Client: The target is a Clan AA aspartic protease from the Bacteroidota/Chlorobiota group, possibly just one domain of it: MGLIGRVTADREARIPLRVRLGEGTERDVDAVIDTGFNGVLGLPTRLIEELGFARVGRERMLLANGEFHFARIYRAIVDLEDRACSVRAVEAGEPLAGMGLLWEHELCIQCIDGGQVDLERLS

The starting nanobody, numbered sequentially along the chain, is: QVQLQESGGGLVQPGGSLRLSCAASGDISRVKGYGWYRQSPGKQRELVATILSNGSPYHVYSVKGRFTISRENAKNAWYLQMNSLKPEDTGVYYCHAFVSRRNQSWGQGTQVTVSS

The predicted pose of the binder on its target:
Amino acid sequence: MGLIGRVTADREARIPLRVRLGEGTERDVDAVIDTGFNGVLGLPTRLIEELGFARVGRERMLLANGEFHFARIYRAIVDLEDRACSVRAVEAGEPLAGMGLLWEHELCIQCIDGGQVDLERLS
Amino acid sequence: QVQLQESGGGLVQPGGSLRLSCAASGDISRVKGYGWYRQSPGKQRELVATILSNGSPYHVYSVKGRFTISRENAKNAWYLQMNSLKPEDTGVYYCHAFVSRRNQSWGQGTQVTVSS
């Protein structure tokens, strides 16, 4: 069973993800698919502070405009299909789903308002 | 195999309301998304609203605030409540079930006519 989402009127492809620290409190986020982000997950500062994700590092990231940005890195658990995956999450302005999350899947996006986003495992 | 049947269409005055129902027969356990589309005369079929299996609804801009999609887990059914209807909403409304790109089901359509 793959993941499914939709395209919004703001022209963003979004998928729902369940994110948690451990067996405790969890949060559903509506993450923007960002194929230009090679990591797994981006999380907004507010959610990180609210749930208390553990900071595990800092990385320098090259932005699309050629400038570098230092981003805090946190450990999170995301429920991917029927599996809980421990992943690195970068601090970001909004929830992001990067190529690391999409890896080994086929992504299909119907680029219209309300269009289907379908993420199916390649196997 | 999922088979879909719409009901609830009809003739209504501008500003009026209608509630469309979609009944599914067969196993819907693999359906990932449920939808309503419409087709006006001379136009292509267009999306109106979807609701994902997790219960998350989405309405396209042209109907947001006037139409509401909903689903009843126990009844293999989903609905479109249409309020503040306009003549532009006239068309044939189709319910839709999405399992995968290659496994989608459509109803036969129900006519909605908004006219004085």

Consultant: All the structures and binding effects here come from prediction, not from laboratory measurement.

Client: What does Y58D+S100A do to the nanobody?

Consultant: Predicted binding is far weaker, with no reliable pose. Y58 in CDR2 lies against the target's R6, T8, D113 and G114, and hydrogen-bonds to D113 and the A9 backbone. Aspartate removes the ring and brings negative charge near D113. That seems likelier to matter than losing S100, which only grazes target E120, though the substitutions aren't separated.

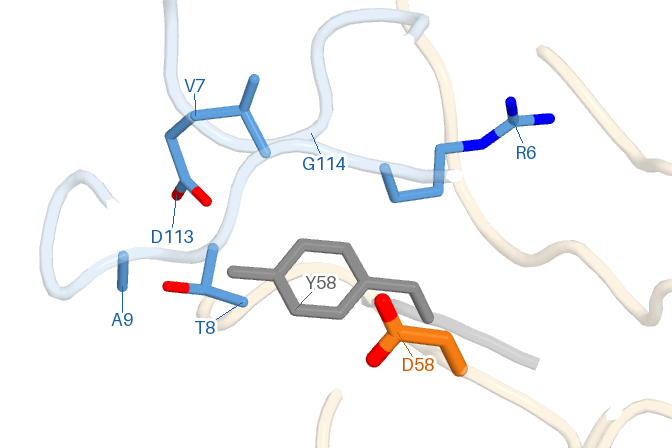
Y58D near target R6, T8, A9 and D113, with the old side chain gray, the new one orange and the target's residues blue. In every panel, a dashed line is a polar contact in that particular model; a bond that most other predictions lack is treated as absent in the text.

Client: What about T50S?

Consultant: This variant is predicted to bind more tightly and becomes the current lead. In CDR2, T50 brushes target R6 and G114, while serine brushes only R6. Hydrogen bonds appear elsewhere, from Y37 to target Q116 and from the R101 backbone to target E120, so the benefit may be indirect.

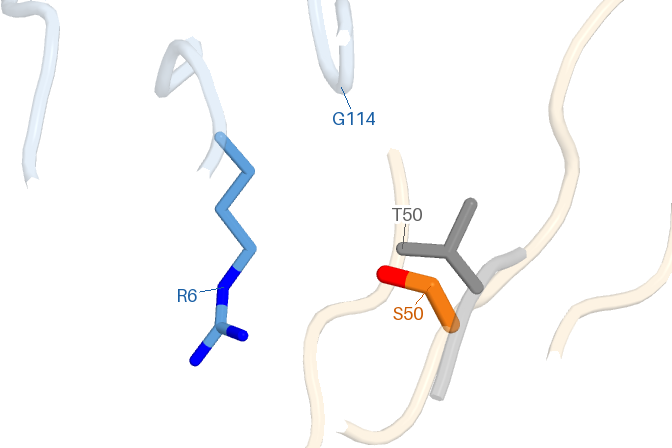
T50S beside target R6 and G114.

Client: And S100V+R101Y, in CDR3?

Consultant: The predicted effect is strongly negative, and the complex cannot be placed with confidence. S100 contributes little contact, but R101 forms salt bridges with the target's E106, D118 and E120. Uncharged tyrosine cannot replace them, which plausibly explains the loss.

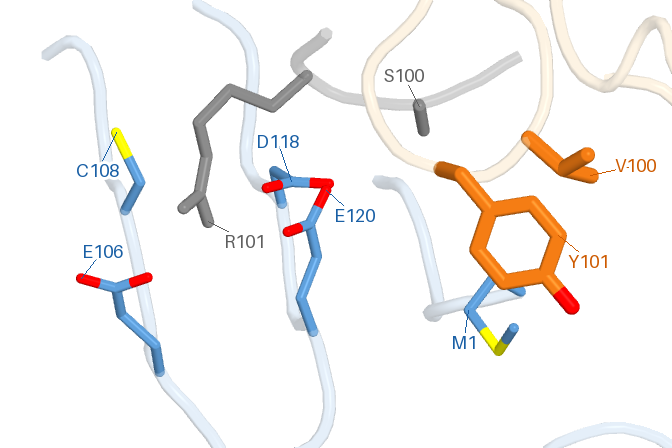
S100V+R101Y laid onto the earlier design's pose, near target E106, D118 and E120.

Client: How does G33L+V99Y fare?

Consultant: Predicted affinity is higher, so the current lead takes on both. In CDR1, G33 has no lasting contact, whereas leucine rests against target I4, a natural hydrophobic partner. Position 99 makes no steady contact either way. S50 gains hydrogen bonds to target R6, while P57 loses its bond to R6 and Y37 its bond to target Q116. Leucine is the more obvious contributor, but this pair alone can't establish that.

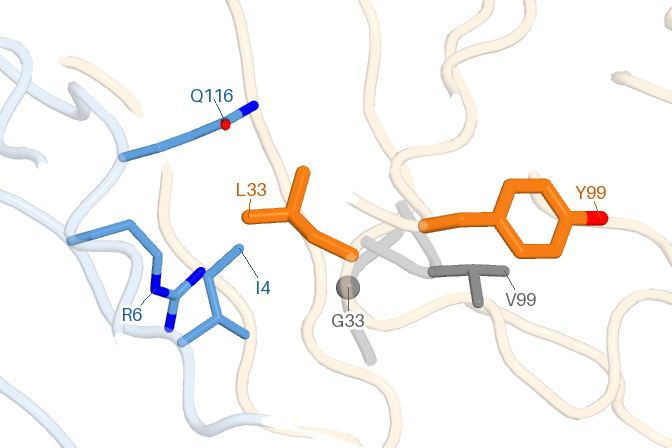
G33L+V99Y with target I4, R6 and Q116.

Client: What happens with I51W+R101E?

Consultant: It is predicted to bind much more weakly, and no dependable pose emerges. Glutamate puts negative charge where R101 pairs with three acidic target residues, so repulsion is likely. I51 hardly meets target R6, though a bulky tryptophan could also disturb CDR2.

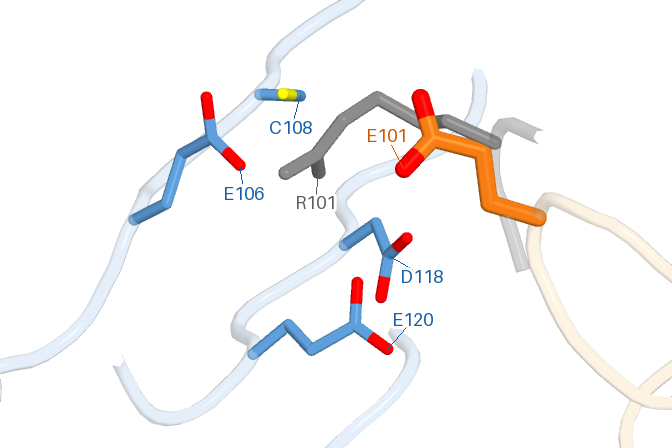
R101E near target E106, D118 and E120.

Client: And S56G+Y58N?

Consultant: That is computed to be highly unfavorable, again without a trustworthy pose. Glycine lacks the hydroxyl that S56 offers target R6, and asparagine cannot cover the surface that Y58 spans from target R6 to G114. Either loss could contribute.

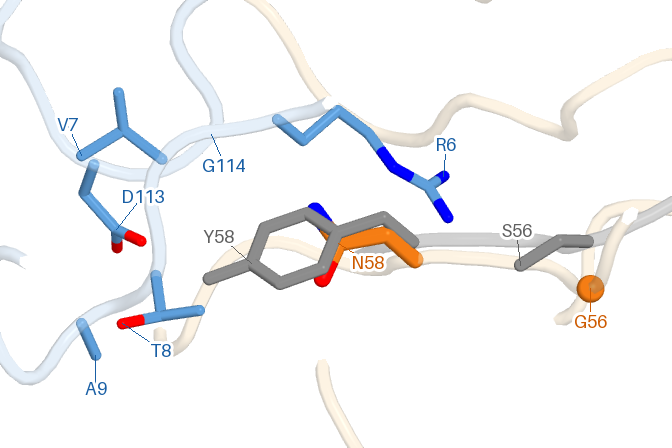
S56G+Y58N near target R6, T8, A9 and D113.

Client: What comes of V31L+S56Y?

Consultant: Predicted binding is weaker. Position 31 has no stable contact before or after. Y56 keeps the backbone hydrogen bond to target R6 but loses the side-chain one. S50 also loses its bonds to R6, and L33 shifts from target I4 to Q116. The large ring may unsettle the fit around R6.

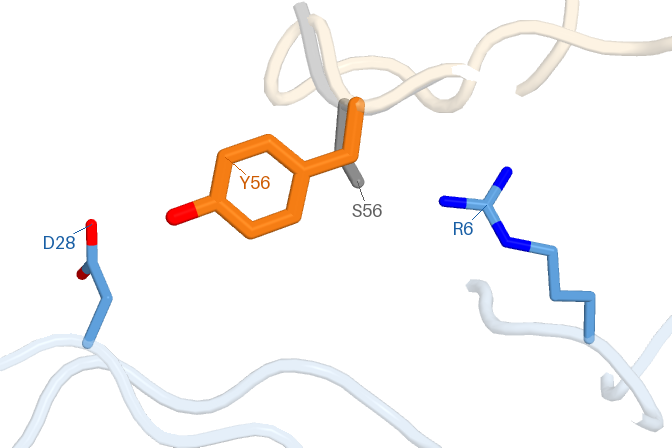
S56Y with target R6 and D28.

Client: What about R30N+L52Y?

Consultant: The predicted effect is negative. N30 gives up R30's contact with target M1. Like L52, Y52 lies against target R6 and P16, and it adds a contact with G5 and a hydrogen bond to R6. Other bonds form to target Q116, but S50 loses its backbone bond to R6 and CDR3 loses some packing. The additions apparently don't compensate.

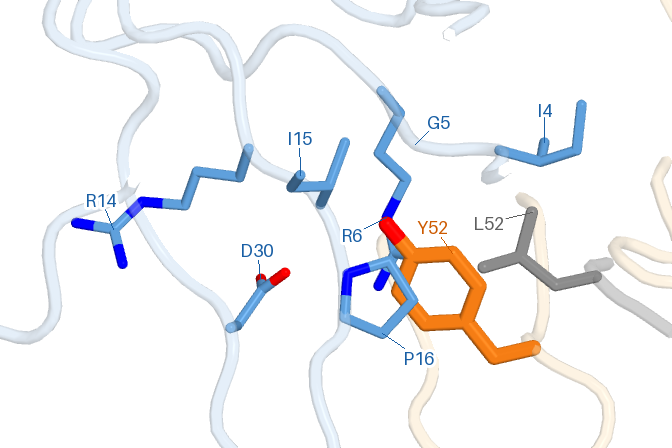
L52Y among target G5, R6 and P16.

Client: How about S50T+S100N?

Consultant: Predicted binding is stronger, and this becomes the current lead. The restored threonine keeps both of serine's hydrogen bonds to target R6. N100 loses a faint contact with target E120, and R101 loses its packing and backbone bond there. These contacts don't explain the gain, and neither substitution can be credited alone.

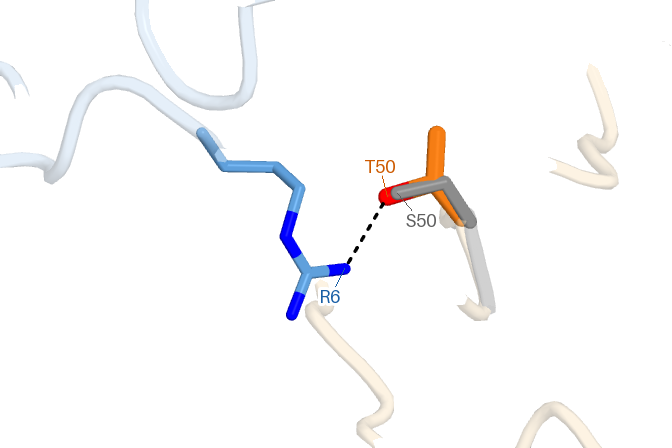
S50T beside target R6.

Client: What does R101N do?

Consultant: Predicted affinity is lower. Asparagine still touches target C108 but forfeits the salt bridges to E106, D118 and E120. The neighboring R102 picks up E106, perhaps cushioning the loss. As a single substitution, this supports the value of arginine's charge and reach.

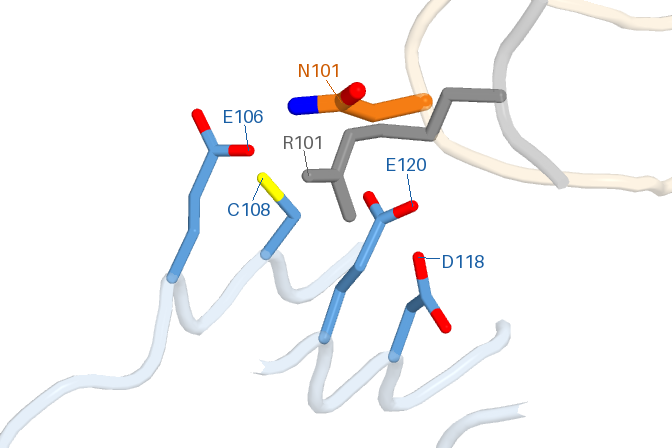
R101N near target E106, C108, D118 and E120.

Client: And L33F?

Consultant: It is predicted to bind far more weakly. Phenylalanine keeps target I4 and also reaches G115 and Q116, but T50 loses a hydrogen bond to target R6, Y58 leaves target T8, and R101 loses its salt bridge to target D118. The ring seems too bulky, nudging other residues away from their partners.

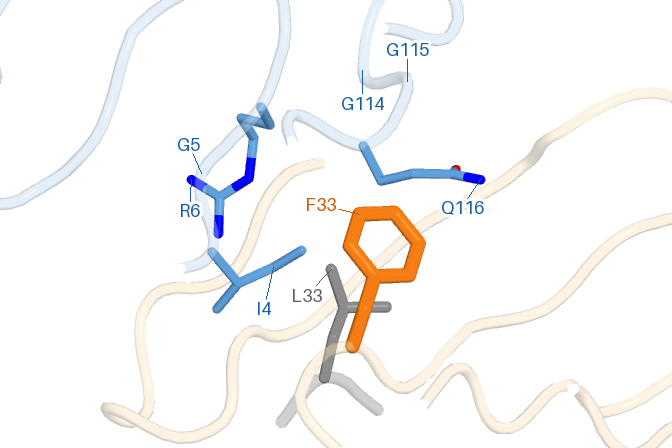
L33F among target I4, G115 and Q116.

Client: What about L52Y by itself?

Consultant: The predicted effect is strongly negative, with no credible pose. Leucine's fit against target R6 and P16 seems hard to reproduce with a long, rigid ring. The earlier pair containing L52Y lost less, but it also carried R30N and came from a different lead.

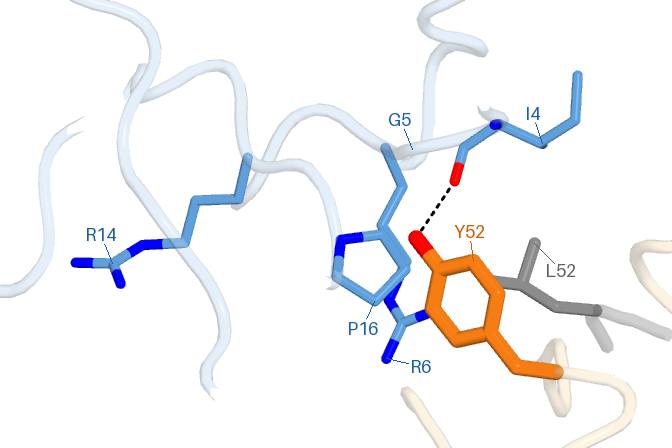
L52Y near target I4, R6 and P16.

Client: How does L33S+S56E turn out?

Consultant: It is computed to be unfavorable. S33 trades packing against target I4 for a hydrogen bond to Q116. E56 might seem suited to target R6, yet it keeps only the backbone bond and forms no salt bridge. T50 loses a bond to R6, and R101 loses two salt bridges.

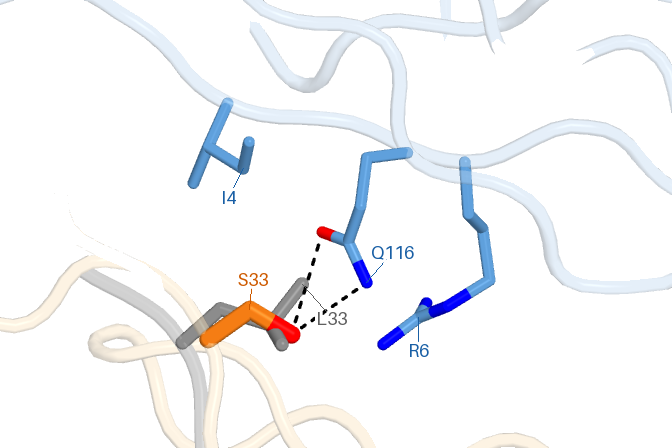
L33S with target I4, R6 and Q116.

Client: And P57W?

Consultant: Predicted affinity is much lower. Both residues merely skim target R6, and the only other change is L33 reaching target Q116, so the contacts offer little explanation. Proline's rigidity may help position the nanobody's S56 and Y58.

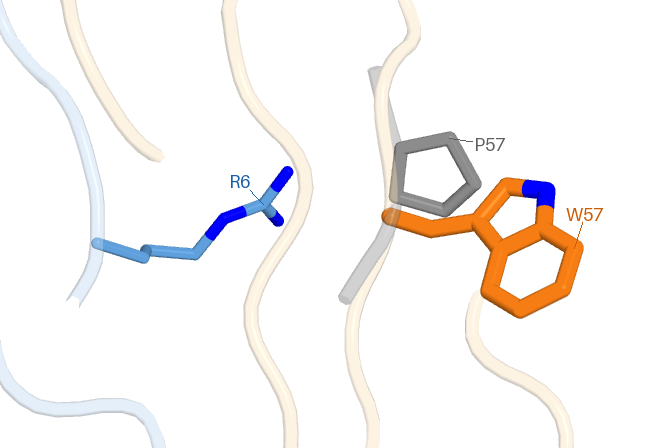
P57W beside target R6.

Client: What does P57D do?

Consultant: Predicted binding is weaker, though less so than with tryptophan. Aspartate also just skims target R6, without forming a salt bridge. Both results fit a role for proline in shaping CDR2.

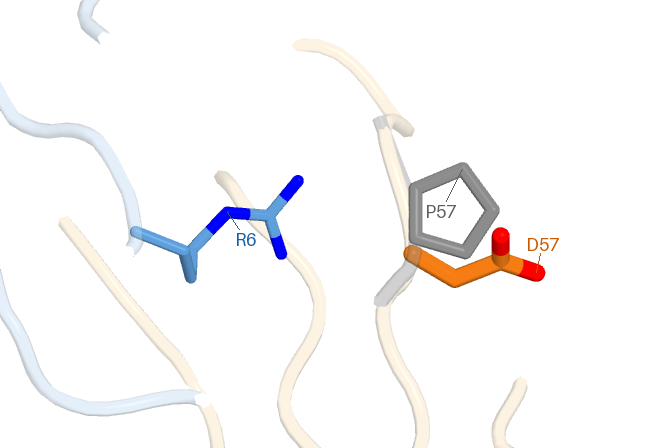
P57D beside target R6.

Client: What about L52Q?

Consultant: This variant is predicted to bind much more weakly. Glutamine hydrogen-bonds to the target's I4 backbone but abandons the packing against R6 and P16, and T50 loses a bond to R6. Together with tyrosine, this suggests the position needs a compact hydrophobic side chain.

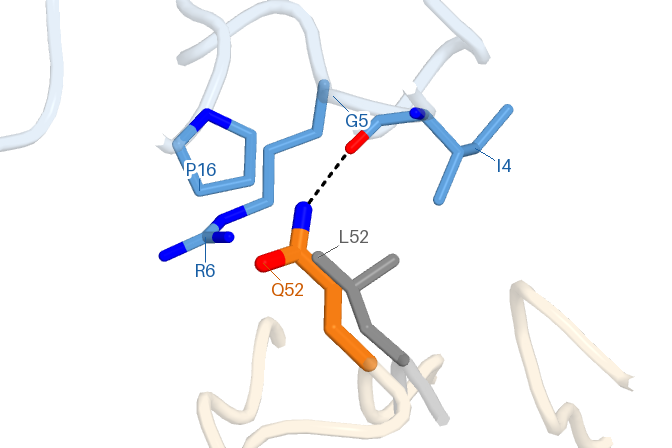
L52Q among target I4, R6 and P16.

Client: And S53G?

Consultant: Predicted affinity is essentially unchanged, and the current lead stays. Neither residue makes sustained contact with the target, so the hydroxyl appears dispensable.

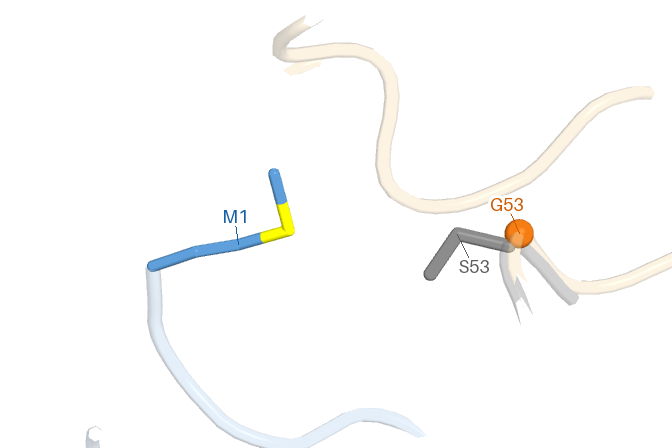
S53G with target M1.

Client: What happens with L33G+R102D?

Consultant: The pair is computed to be very unfavorable. Glycine scarcely reaches target I4, and aspartate removes R102's salt bridge to target E120. K32 picks up E120, but R101 loses its bridges to D118 and E120, and T50 loses a bond to target R6. Lost packing and reversed charge may both contribute.

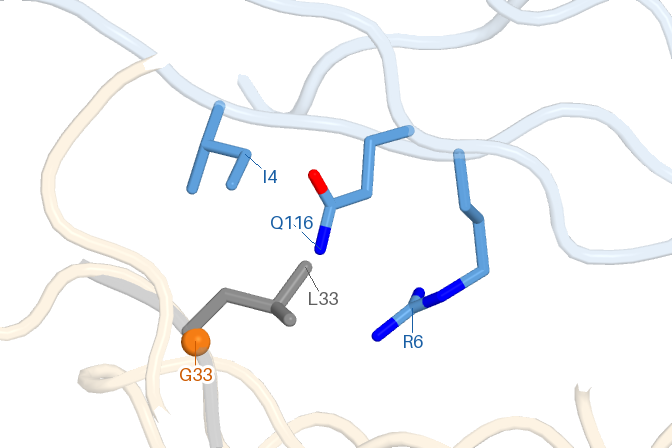
L33G with target I4, R6 and Q116.

Client: Which design is best overall?

Consultant: The current lead, from the S50T+S100N variant, is predicted to bind far more tightly than the start, with a confidently modeled interface. With T50 restored, it carries G33L+V99Y+S100N: QVQLQESGGGLVQPGGSLRLSCAASGDISRVKLYGWYRQSPGKQRELVATILSNGSPYHVYSVKGRFTISRENAKNAWYLQMNSLKPEDTGVYYCHAFYNRRNQSWGQGTQVTVSS

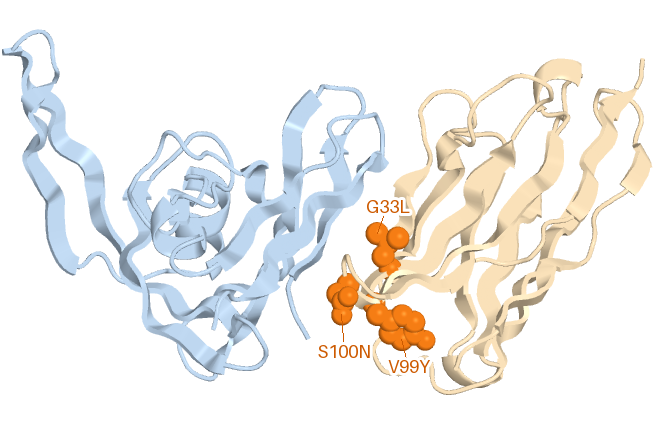
The final complex, with the target pale blue, the nanobody pale orange and the side chains that differ from the start as orange spheres.

Client: So what does this target want from a binder?

Consultant: The predictions favor three things. The first is positive charge facing the target's acidic E106, D118 and E120, supplied by R101, R102 and K32. The second is well-sized hydrophobic packing, with L33 and F98 on target I4 and L52 on target R6 and P16. The third is a precisely shaped CDR2, with small hydroxyl side chains at 50 and 56 bonding to target R6, proline at 57, and Y58 stretching to target A9 and D113. Framework residues L47, V60 and Y61 add support at target D113 and G114.

The predictions argue against aromatic or polar replacements at 33 and 52, removing or reversing the CDR3 charges, and replacing P57 or Y58, although some of that evidence comes from paired substitutions. Position 53 tolerates glycine. Elsewhere, a new contact often fails to help when existing ones are lost with it.